# Nanobody design against a Succinivibrio PD-(D/E)XK nuclease domain

The target is a PD-(D/E)XK nuclease domain-containing protein from Succinivibrio, possibly one domain of a longer chain.

Target sequence: MTSEASPYSREECQKALIKVFSAALNTFGYDDNEAFKSEHYCRDIIYFTLSLSGISAQREVISAKGRADLVVELTDKRYVFEFKLADTKSSEDKLLEEAVEQTKDKRYGEILPIKDLIRFAVVVNSNEKAVTEWKIVDIGL

Starting nanobody, numbered sequentially like the target: EVQLVESGGGLVQAGGSLRLSCVASGIIFNFGFSAWYRQPPGNERDWVATITPVFEVYADSVKGRFTVSRDNAKNTLYLQMNSLEPEDTATYYCWDFELDIWGQGTLVTVSS

Structure prediction before any mutation:
């Protein structure tokens, strides 16, 4: 009998990952008297945390249609992240939508070798120093 | 075939303590980026704690009471649960980012 790995296992694991991203942003982000300066700054904090955890990550990964912010390579899976930086709560939904559309348009992560792809759109709020909105992006809608 | 196996669950009175364990059967494996989740009866699975080489992160509901840890010599992931409350009653699952598999869970019942 084949039991599919539960599709819930990937989605349930998202909380664990997102919570680590938020902890890293809060812990390693620069001082209280300035908001984060850029999306690349937030990405670099997350990249560094993953690298110190022994996880293979690459920034600015080029594909035919564009450049992904961050790619994480596991043996049989590839995680792709597109980050947006919000400085107000009211802008988060629009920025999430932009990250989703950019990810769909660019089809990030379609590179060799072929792997199982999981694509994220992620919004970081600079005042909260945390991920505040995110979703998995389905491309073949 | 690698499986995650949780153990250490049981019945405990409120205010008591339990330590859960998780091993990856079939290989020697160092838990690096790993988490505990729980599923209360009739409810969805909720995140409890994550451990990485850099730090540990906890759900607000368990901060100060639960500690996630690992012992590389035993290839075991732990969840130490103190000051247990009836609301902690759940099936507890471990998960690892690199393995990306779930175990069968271990039931914790906290009685008044």
């Amino acid at each position: 009998m084949t039991s599919e790995a539960s599709p819930y296992s990937r989605e349930e694991c998202q909380k664990a990952l997102i919570k680590v991203f938020s902890a890293a942003l809060n812990t390693f982000g620069y001082d209280d008297n300035e908001a984060f300066k850029s999306e690349h700054y937030c990405r670099d904090i997350i990249y560094f945390t993953l690298s110190l955890s022994g996880i293979s990550a690459q920034r600015e990964v080029i594909s035919a249609k564009g450049r992904a912010d961050l790619v994480v390579e596991l043996t049989d899976k590839r995680y792709v992240f597109e980050f947006k930086l919000a400085d107000t709560k009211s802008s988060e939904d629009k920025l999430l939508e932009e990250a989703v559309e950019q990810t769909k348009d660019k089809r990030y992560g379609e590179i060799l070798p072929i792997k199982d792809l999981i694509r994220f759109a992620v919004v970081v709020n600079s005042n909260e120093k945390a991920v505040t909105e995110w979703k998995i992006v389905d491309i073949g809608l | 075939e690698v499986q995650l196996v949780e153990s250490g669950g049981g019945l405990v009175q409120a205010g008591g303590s339990l330590r859960l364990s998780c091993v990856a059967s079939g290989i020697i494996f160092n838990f690096g980026f790993s988490a505990w989740y729980r599923q209360p009866p009739g409810n969805e699975r909720d995140w409890v704690a994550t451990i990485t080489p850099v730090f540990e992160v906890y759900a607000d509901s368990v901060k100060g009471r639960f500690t996630v840890s690992r012992d590389n010599a035993k290839n075991t992931l732990y969840l130490q649960m103190n000051s247990l409350e009836p609301e902690d009653t759940a099936t507890y699952y471990c998960w690892d980012f690199e393995l990306d598999i779930w175990g069968q869970g271990t039931l914790v019942t906290v009685s008044s």

The site is largely helical. Target E12 through A24 face the binder's framework and CDR loops, target F28, T49 and S53 meet CDR2, and a hydrophobic patch of target L17, I55, V72, L74 and Y79 meets CDR3.

All structures and binding outcomes here are computed predictions, not assay results. Each mutant is built on and compared with the incumbent, the best design so far.

## P53→G

Binder P53, in CDR2, rests against target S53. Following P53→G, the binder is predicted to bind more tightly, and the mutant becomes the incumbent.

G53 makes a backbone hydrogen bond to target S53, while binder F33 gains target L50 and binder V54 gains target T49. The salt bridge from binder D46 to target K15 is lost. Removing the rigid proline ring probably lets the loop settle against the helix.

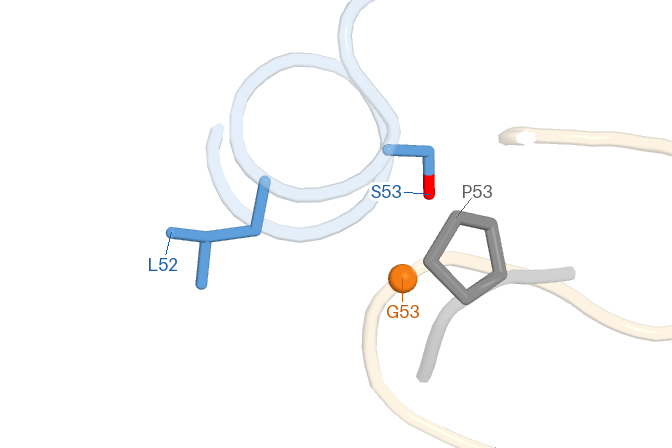
P53→G beside target L52 and S53, with the old side chain gray, the new one orange and target residues blue. Here and below, any dashes link polar atoms that lie close in one sampled model; the text goes by what most predictions agree on, which may be fewer bonds.

## F33→S, F97→P and D100→L

Binder F33, in CDR1, covers target L17, V20, L50 and I55. In CDR3, F97 fills the hydrophobic patch and D100 forms a salt bridge with target K77. The variant shows sharply reduced predicted binding and is dropped.

The model finds no reliable placement for it. Losing both aromatic rings plausibly strips the hydrophobic center, though the replacements cannot be judged separately.

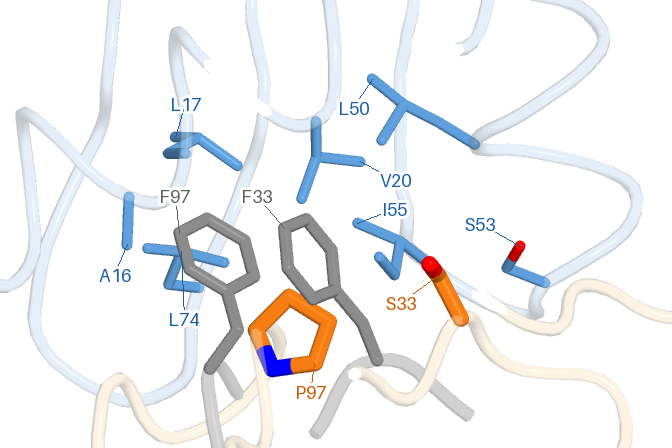
F33→S and F97→P with target L17, V20, L50, I55 and L74.

## V54→Q and F55→W

In CDR2, binder V54 touches target F28, T49 and L52, and binder F55 lies across target V20, A23, A24, F28 and T49. The modelled complex bearing both replacements is likely looser than the incumbent's, so neither is kept.

Q54 retains only target L52, and W55 loses target V20. A polar amide may suit this mostly nonpolar surface poorly, or the indole may be too bulky.

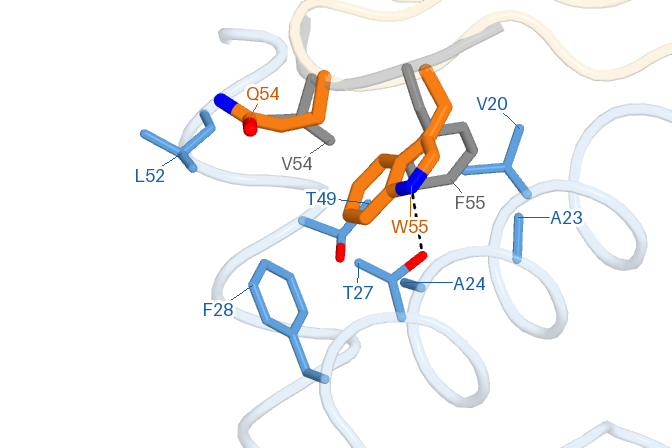
V54→Q and F55→W with target V20, A23, A24, F28, T49 and L52.

## G53→W, F97→I and D100→S

Binder G53 hydrogen-bonds to target S53, F97 occupies the hydrophobic patch, and D100 pairs with target K77. With these replacements the binder is expected to bind less tightly, and the incumbent stays.

The nanobody shifts on the target. W53 leans on target S53 without the hydrogen bond, I97 loses target V72 and Y79, and S100 trades the salt bridge for a hydrogen bond to target Y79. Poorer filling of the patch is one possible cause.

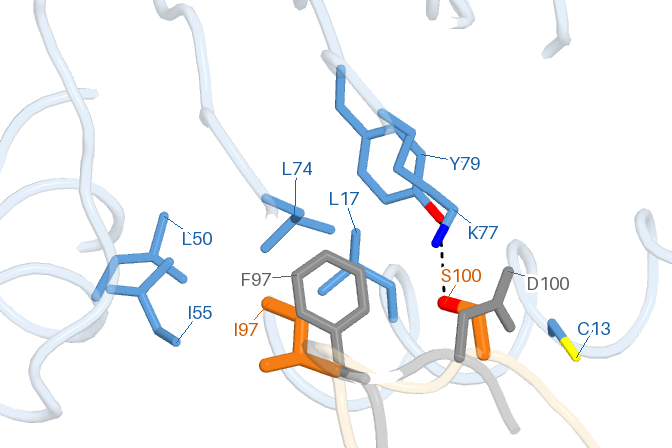
F97→I and D100→S with target L17, I55, L74, K77 and Y79.

## G53→A, V54→T and D100→I

Binder G53 bonds to target S53, V54 sits against target F28, T49 and L52, and D100 pairs with target K77. The variant shows much weaker predicted binding and is discarded.

No dependable complex emerges, so contacts cannot explain the drop. Adding a hydroxyl at a nonpolar contact and placing a hydrocarbon beside a lysine may both contribute.

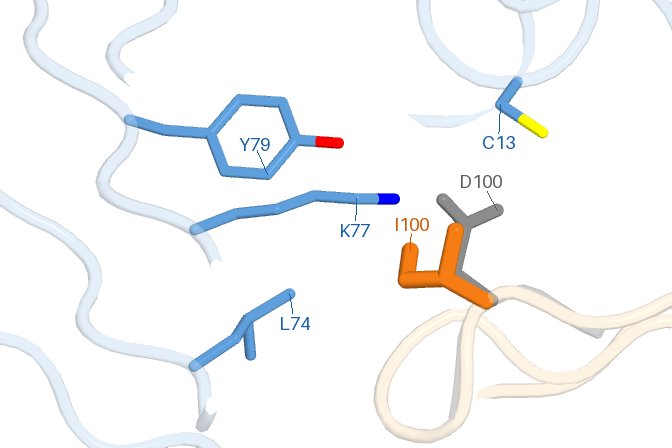
D100→I, with the variant laid onto the earlier design's pose, near target L74, K77 and Y79.

## G32→D

Binder G32, in CDR1, only grazes target S53. The modelled complex bearing G32→D is likely no different in strength, and glycine stays.

D32 is just as peripheral and finds no charged partner. Small gains elsewhere, including binder V57 against target A23, bring no net benefit.

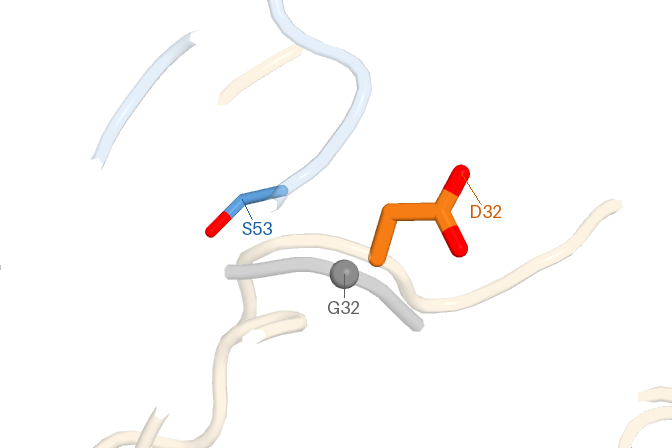
G32→D beside target S53.

## F55→M, F97→W and D100→E

Binder F55 spans target V20, A23, A24, F28 and T49, F97 sits in the hydrophobic patch, and D100 pairs with target K77. Following these replacements, the binder is predicted to bind more tightly, and all are carried forward.

M55 gives up target V20 and T49 but reaches T27. W97 keeps the old contacts, adds target L50 and F81, and hydrogen-bonds to target Y79. E100 also bonds to Y79 and lies against target L74 and K77 without a salt bridge, while binder D46 regains its bridge to target K15. Fuller packing of the patch is a plausible reason, but no single replacement can take the credit.

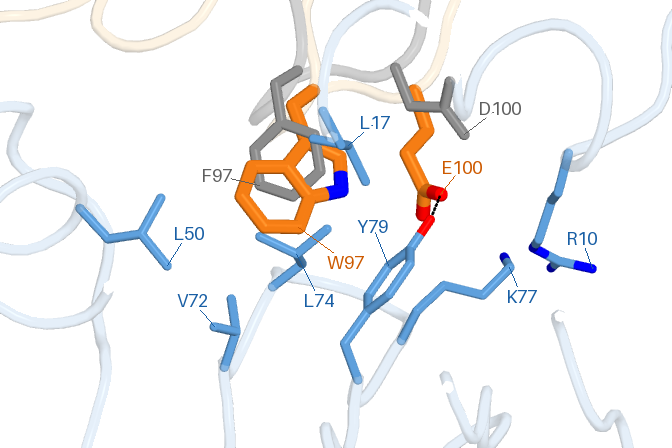
F97→W and D100→E with target L17, L50, V72, L74, K77 and Y79.

## G53→Y

Binder G53 meets target S53 through a backbone hydrogen bond. The G53→Y variant shows essentially unchanged predicted binding and is not adopted.

Y53 replaces that bond with side-chain packing. Binder T50 gains a hydrogen bond to the backbone of target A16, and binder M55 loses target T27. Since a large ring is tolerated, the earlier gain may owe more to removing proline than to glycine's small size.

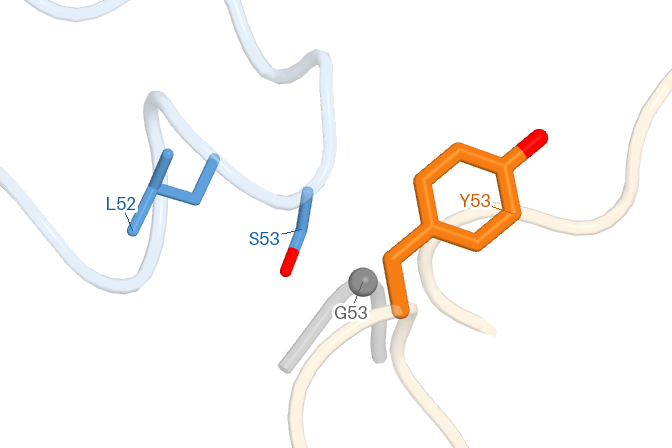
G53→Y beside target L52 and S53.

## G32→Q, F33→M and M55→S

Binder G32 skims target S53, F33 covers target A16, L17, V20, L50 and I55, and binder M55 lies on target A23, A24, T27 and F28. The modelled complex is likely far looser with these replacements, and the incumbent stands.

The binder moves and loses its salt bridge to target K15. Q32 reaches target I55, but M33 lets go of target A16 and L17, and S55 holds no lasting contact. Thinner hydrophobic coverage in both loops probably outweighs the glutamine's new contact.

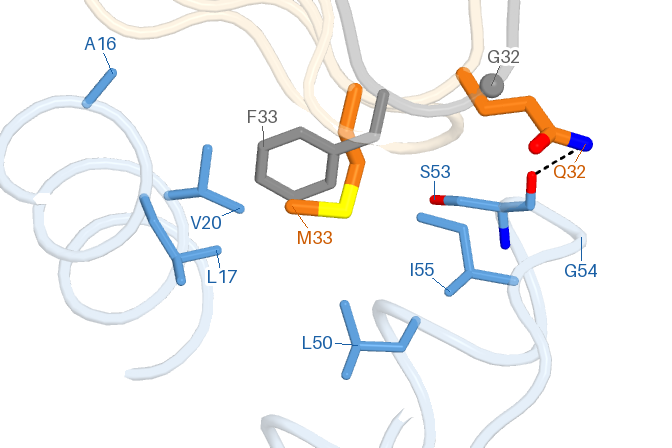
G32→Q and F33→M with target A16, L17, V20, L50, S53 and I55.

## T50→S, G53→L and E100→S

Binder T50, in CDR2, touches target V20, G53 bonds to target S53, and E100 contacts target L74, K77 and Y79. After these replacements the binder is expected to bind about as tightly as the incumbent, which remains.

S50 exchanges packing for a hydrogen bond to the backbone of target A16, L53 rests on target S53, and S100 touches only target K77. Unless the effects cancel, position 100 does not seem to need a negative charge.

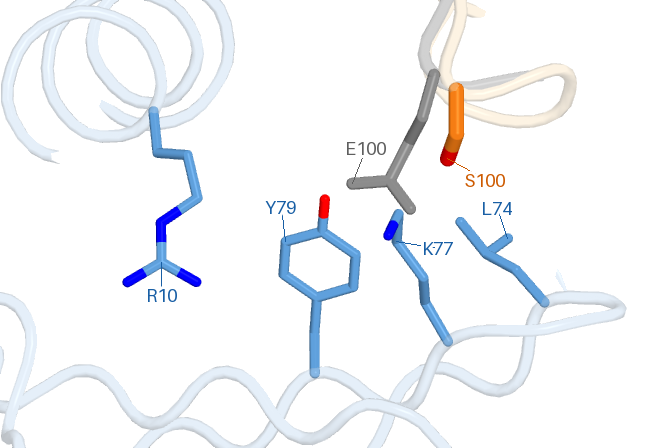
E100→S with target R10, L74, K77 and Y79.

## F33→I, T52→A and E100→R

Binder F33 covers the surface around target L17 and V20, binder T52 also touches V20, and E100 lies beside target K77. The variant shows greatly reduced predicted binding and is set aside.

It cannot be placed on the target with confidence. Smaller side chains may leave gaps around target V20, and arginine may be repelled by target K77, but these explanations remain untested.

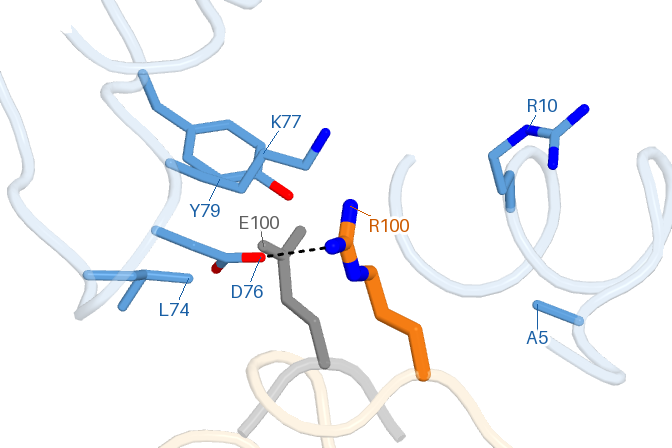
E100→R with target R10, L74, D76, K77 and Y79.

## W97→V

Binder W97 contacts target L17, L50, I55, V72, L74, Y79 and F81, hydrogen-bonding to Y79. The modelled complex bearing W97→V is likely much looser, so tryptophan stays.

V97 reaches only target I55 and L74, and binder D46 and W47 lose their hold on target K15. This lone replacement shows that position 97 matters in the predictions. Valine appears too short to cover the patch.

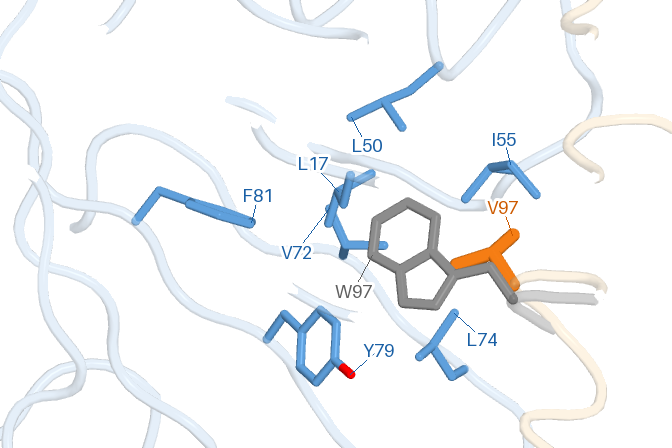
W97→V with target L17, L50, I55, V72, L74, Y79 and F81.

## W97→L and E100→G

Binder W97 fills the hydrophobic patch, and E100 lies against target L74 and K77. Both hydrogen-bond to target Y79. Following this pair of replacements, the binder is predicted to bind more tightly and becomes the incumbent.

L97 covers less, touching target I55, L74 and Y79, and G100 has no persistent contact. However, binder E98 now forms a backbone-to-backbone hydrogen bond with target T75, binder T50 bonds to the backbone of target A16, and F33 gains target S53. Glycine may free CDR3 to meet the target's loop while leucine preserves enough packing, though neither is tested alone.

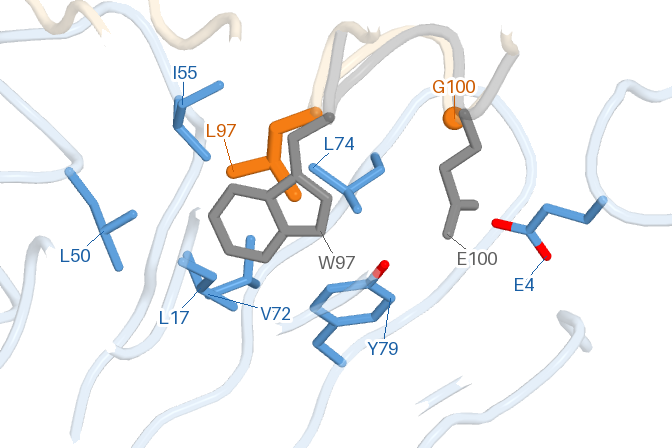
W97→L and E100→G with target L17, L50, I55, V72, L74 and Y79.

## F33→L, T50→V and L97→V

Binder F33 touches target L17, V20, L50, S53 and I55. Binder T50 bonds to target A16 and touches V20, while L97 contacts target I55, L74 and Y79. The variant shows reduced predicted binding and is not kept.

L33 loses target L50 and S53, V50 packs without the hydroxyl's hydrogen bond, and V97 retains only target L74. The backbone bond from binder E98 to target T75 also disappears. Staying hydrophobic seems insufficient when side chains lose reach.

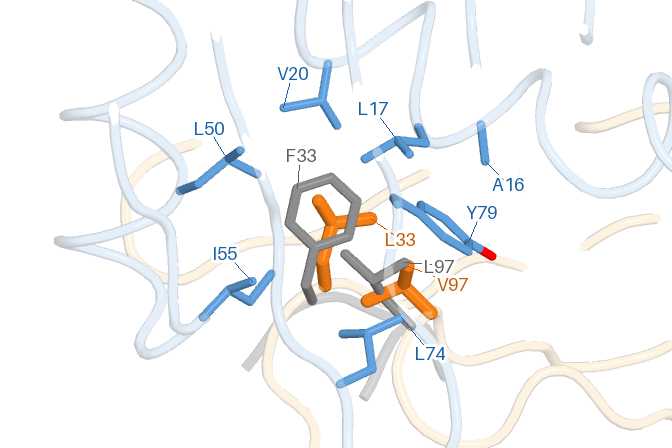
F33→L and L97→V with target L17, V20, L50, I55, L74 and Y79.

## V54→Y

Binder V54 sits against target F28, T49 and L52. The modelled complex bearing V54→Y is likely about as tight as the incumbent's, and valine stays.

Y54 keeps those contacts and adds a hydrogen bond to target T49, but binder M55 loses target T27 and F28. The neighbors may compete for space, offsetting the gain.

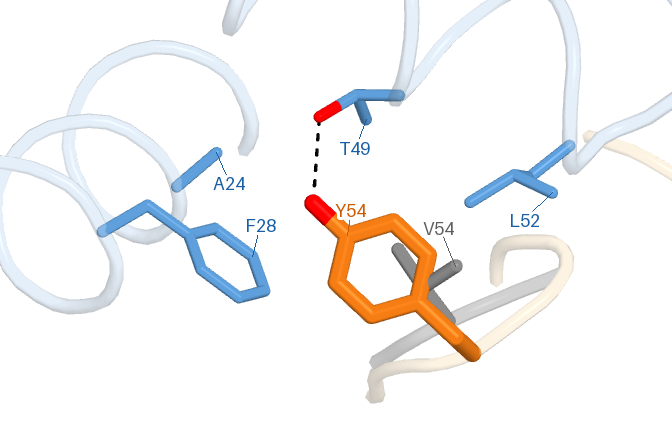
V54→Y with target A24, F28, T49 and L52.

## W95→D, L97→I and I101→V

In CDR3, binder W95 rests on target A16, L97 touches target I55, L74 and Y79, and I101 has no regular target contact. With these replacements the binder is expected to bind less tightly, so the incumbent holds.

D95 only brushes target C13, I97 loses target I55, and V101 remains uninvolved. Binder Y37 and T50 both lose their hydrogen bonds to the backbone of target A16. Aspartate is probably a poor cover for this nonpolar spot, and isoleucine's branching may add to the cost.

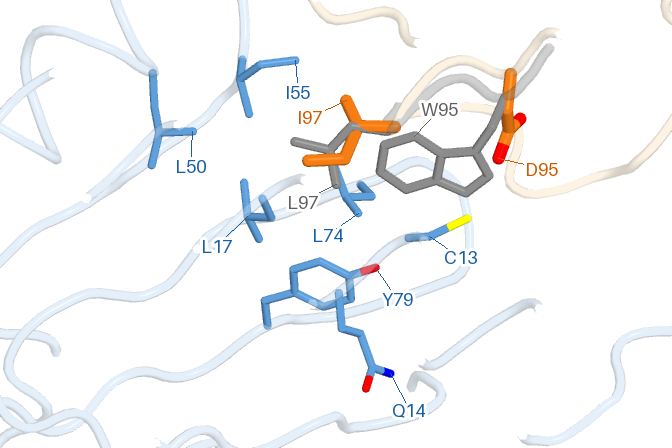
W95→D and L97→I with target C13, L17, I55, L74 and Y79.

## T52→I

Binder T52, in CDR2, touches target V20. The T52→I variant shows far weaker predicted binding and is dropped.

No trustworthy binding arrangement is found, so contacts offer no explanation. Isoleucine may crowd a tight space, or threonine's hydroxyl may help shape the loop.

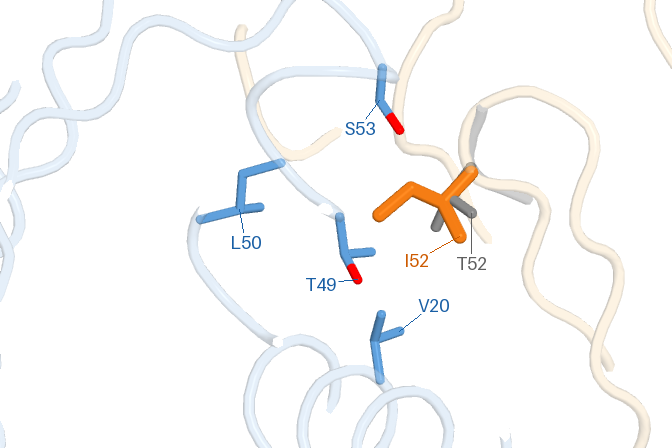
T52→I with target V20, T49, L50 and S53.

## The best design and what the target wants

The best design carries P53→G, F55→M, F97→L and D100→G relative to the start. It is predicted to bind far better, with a confidently modelled interface.

Final sequence: EVQLVESGGGLVQAGGSLRLSCVASGIIFNFGFSAWYRQPPGNERDWVATITGVMEVYADSVKGRFTVSRDNAKNTLYLQMNSLEPEDTATYYCWDLELGIWGQGTLVTVSS

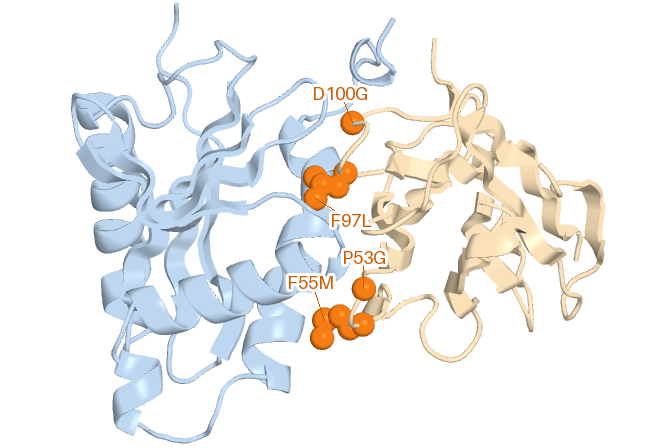
The final complex, with the target pale blue, the binder pale orange and side chains that differ from the start as orange spheres.

The predictions favor a hydrophobic center with well-matched shapes. Binder F33 covers target L17, V20, L50 and I55, and every mutant replacing it fares worse, although always alongside other replacements. Binder position 97 needs to reach target I55, L74 and Y79. Phenylalanine, tryptophan and leucine all serve, with leucine plus G100 best, whereas valine is costly and isoleucine appears only in weaker mutants.

In CDR2, the predictions favor keeping T52, removing proline from position 53, and presenting hydrophobic side chains at 54 and 55 to the surface around target A23, F28 and T49. Positions 32, 53 and 54 tolerate certain larger residues without benefit.

Binder Y37, W47, T50 and W95 hold the helix around target A16, and D46 pairs with target K15, though Y37, D46 and W47 are never varied. Hydrogen bonds from binder E98 to target T75 appear more useful than a salt bridge to target K77. The predictions argue most clearly against valine at binder position 97 and isoleucine at 52. With less certainty, they also disfavor small polar residues at 33, 55 and 95, and leucine, isoleucine or arginine at 100.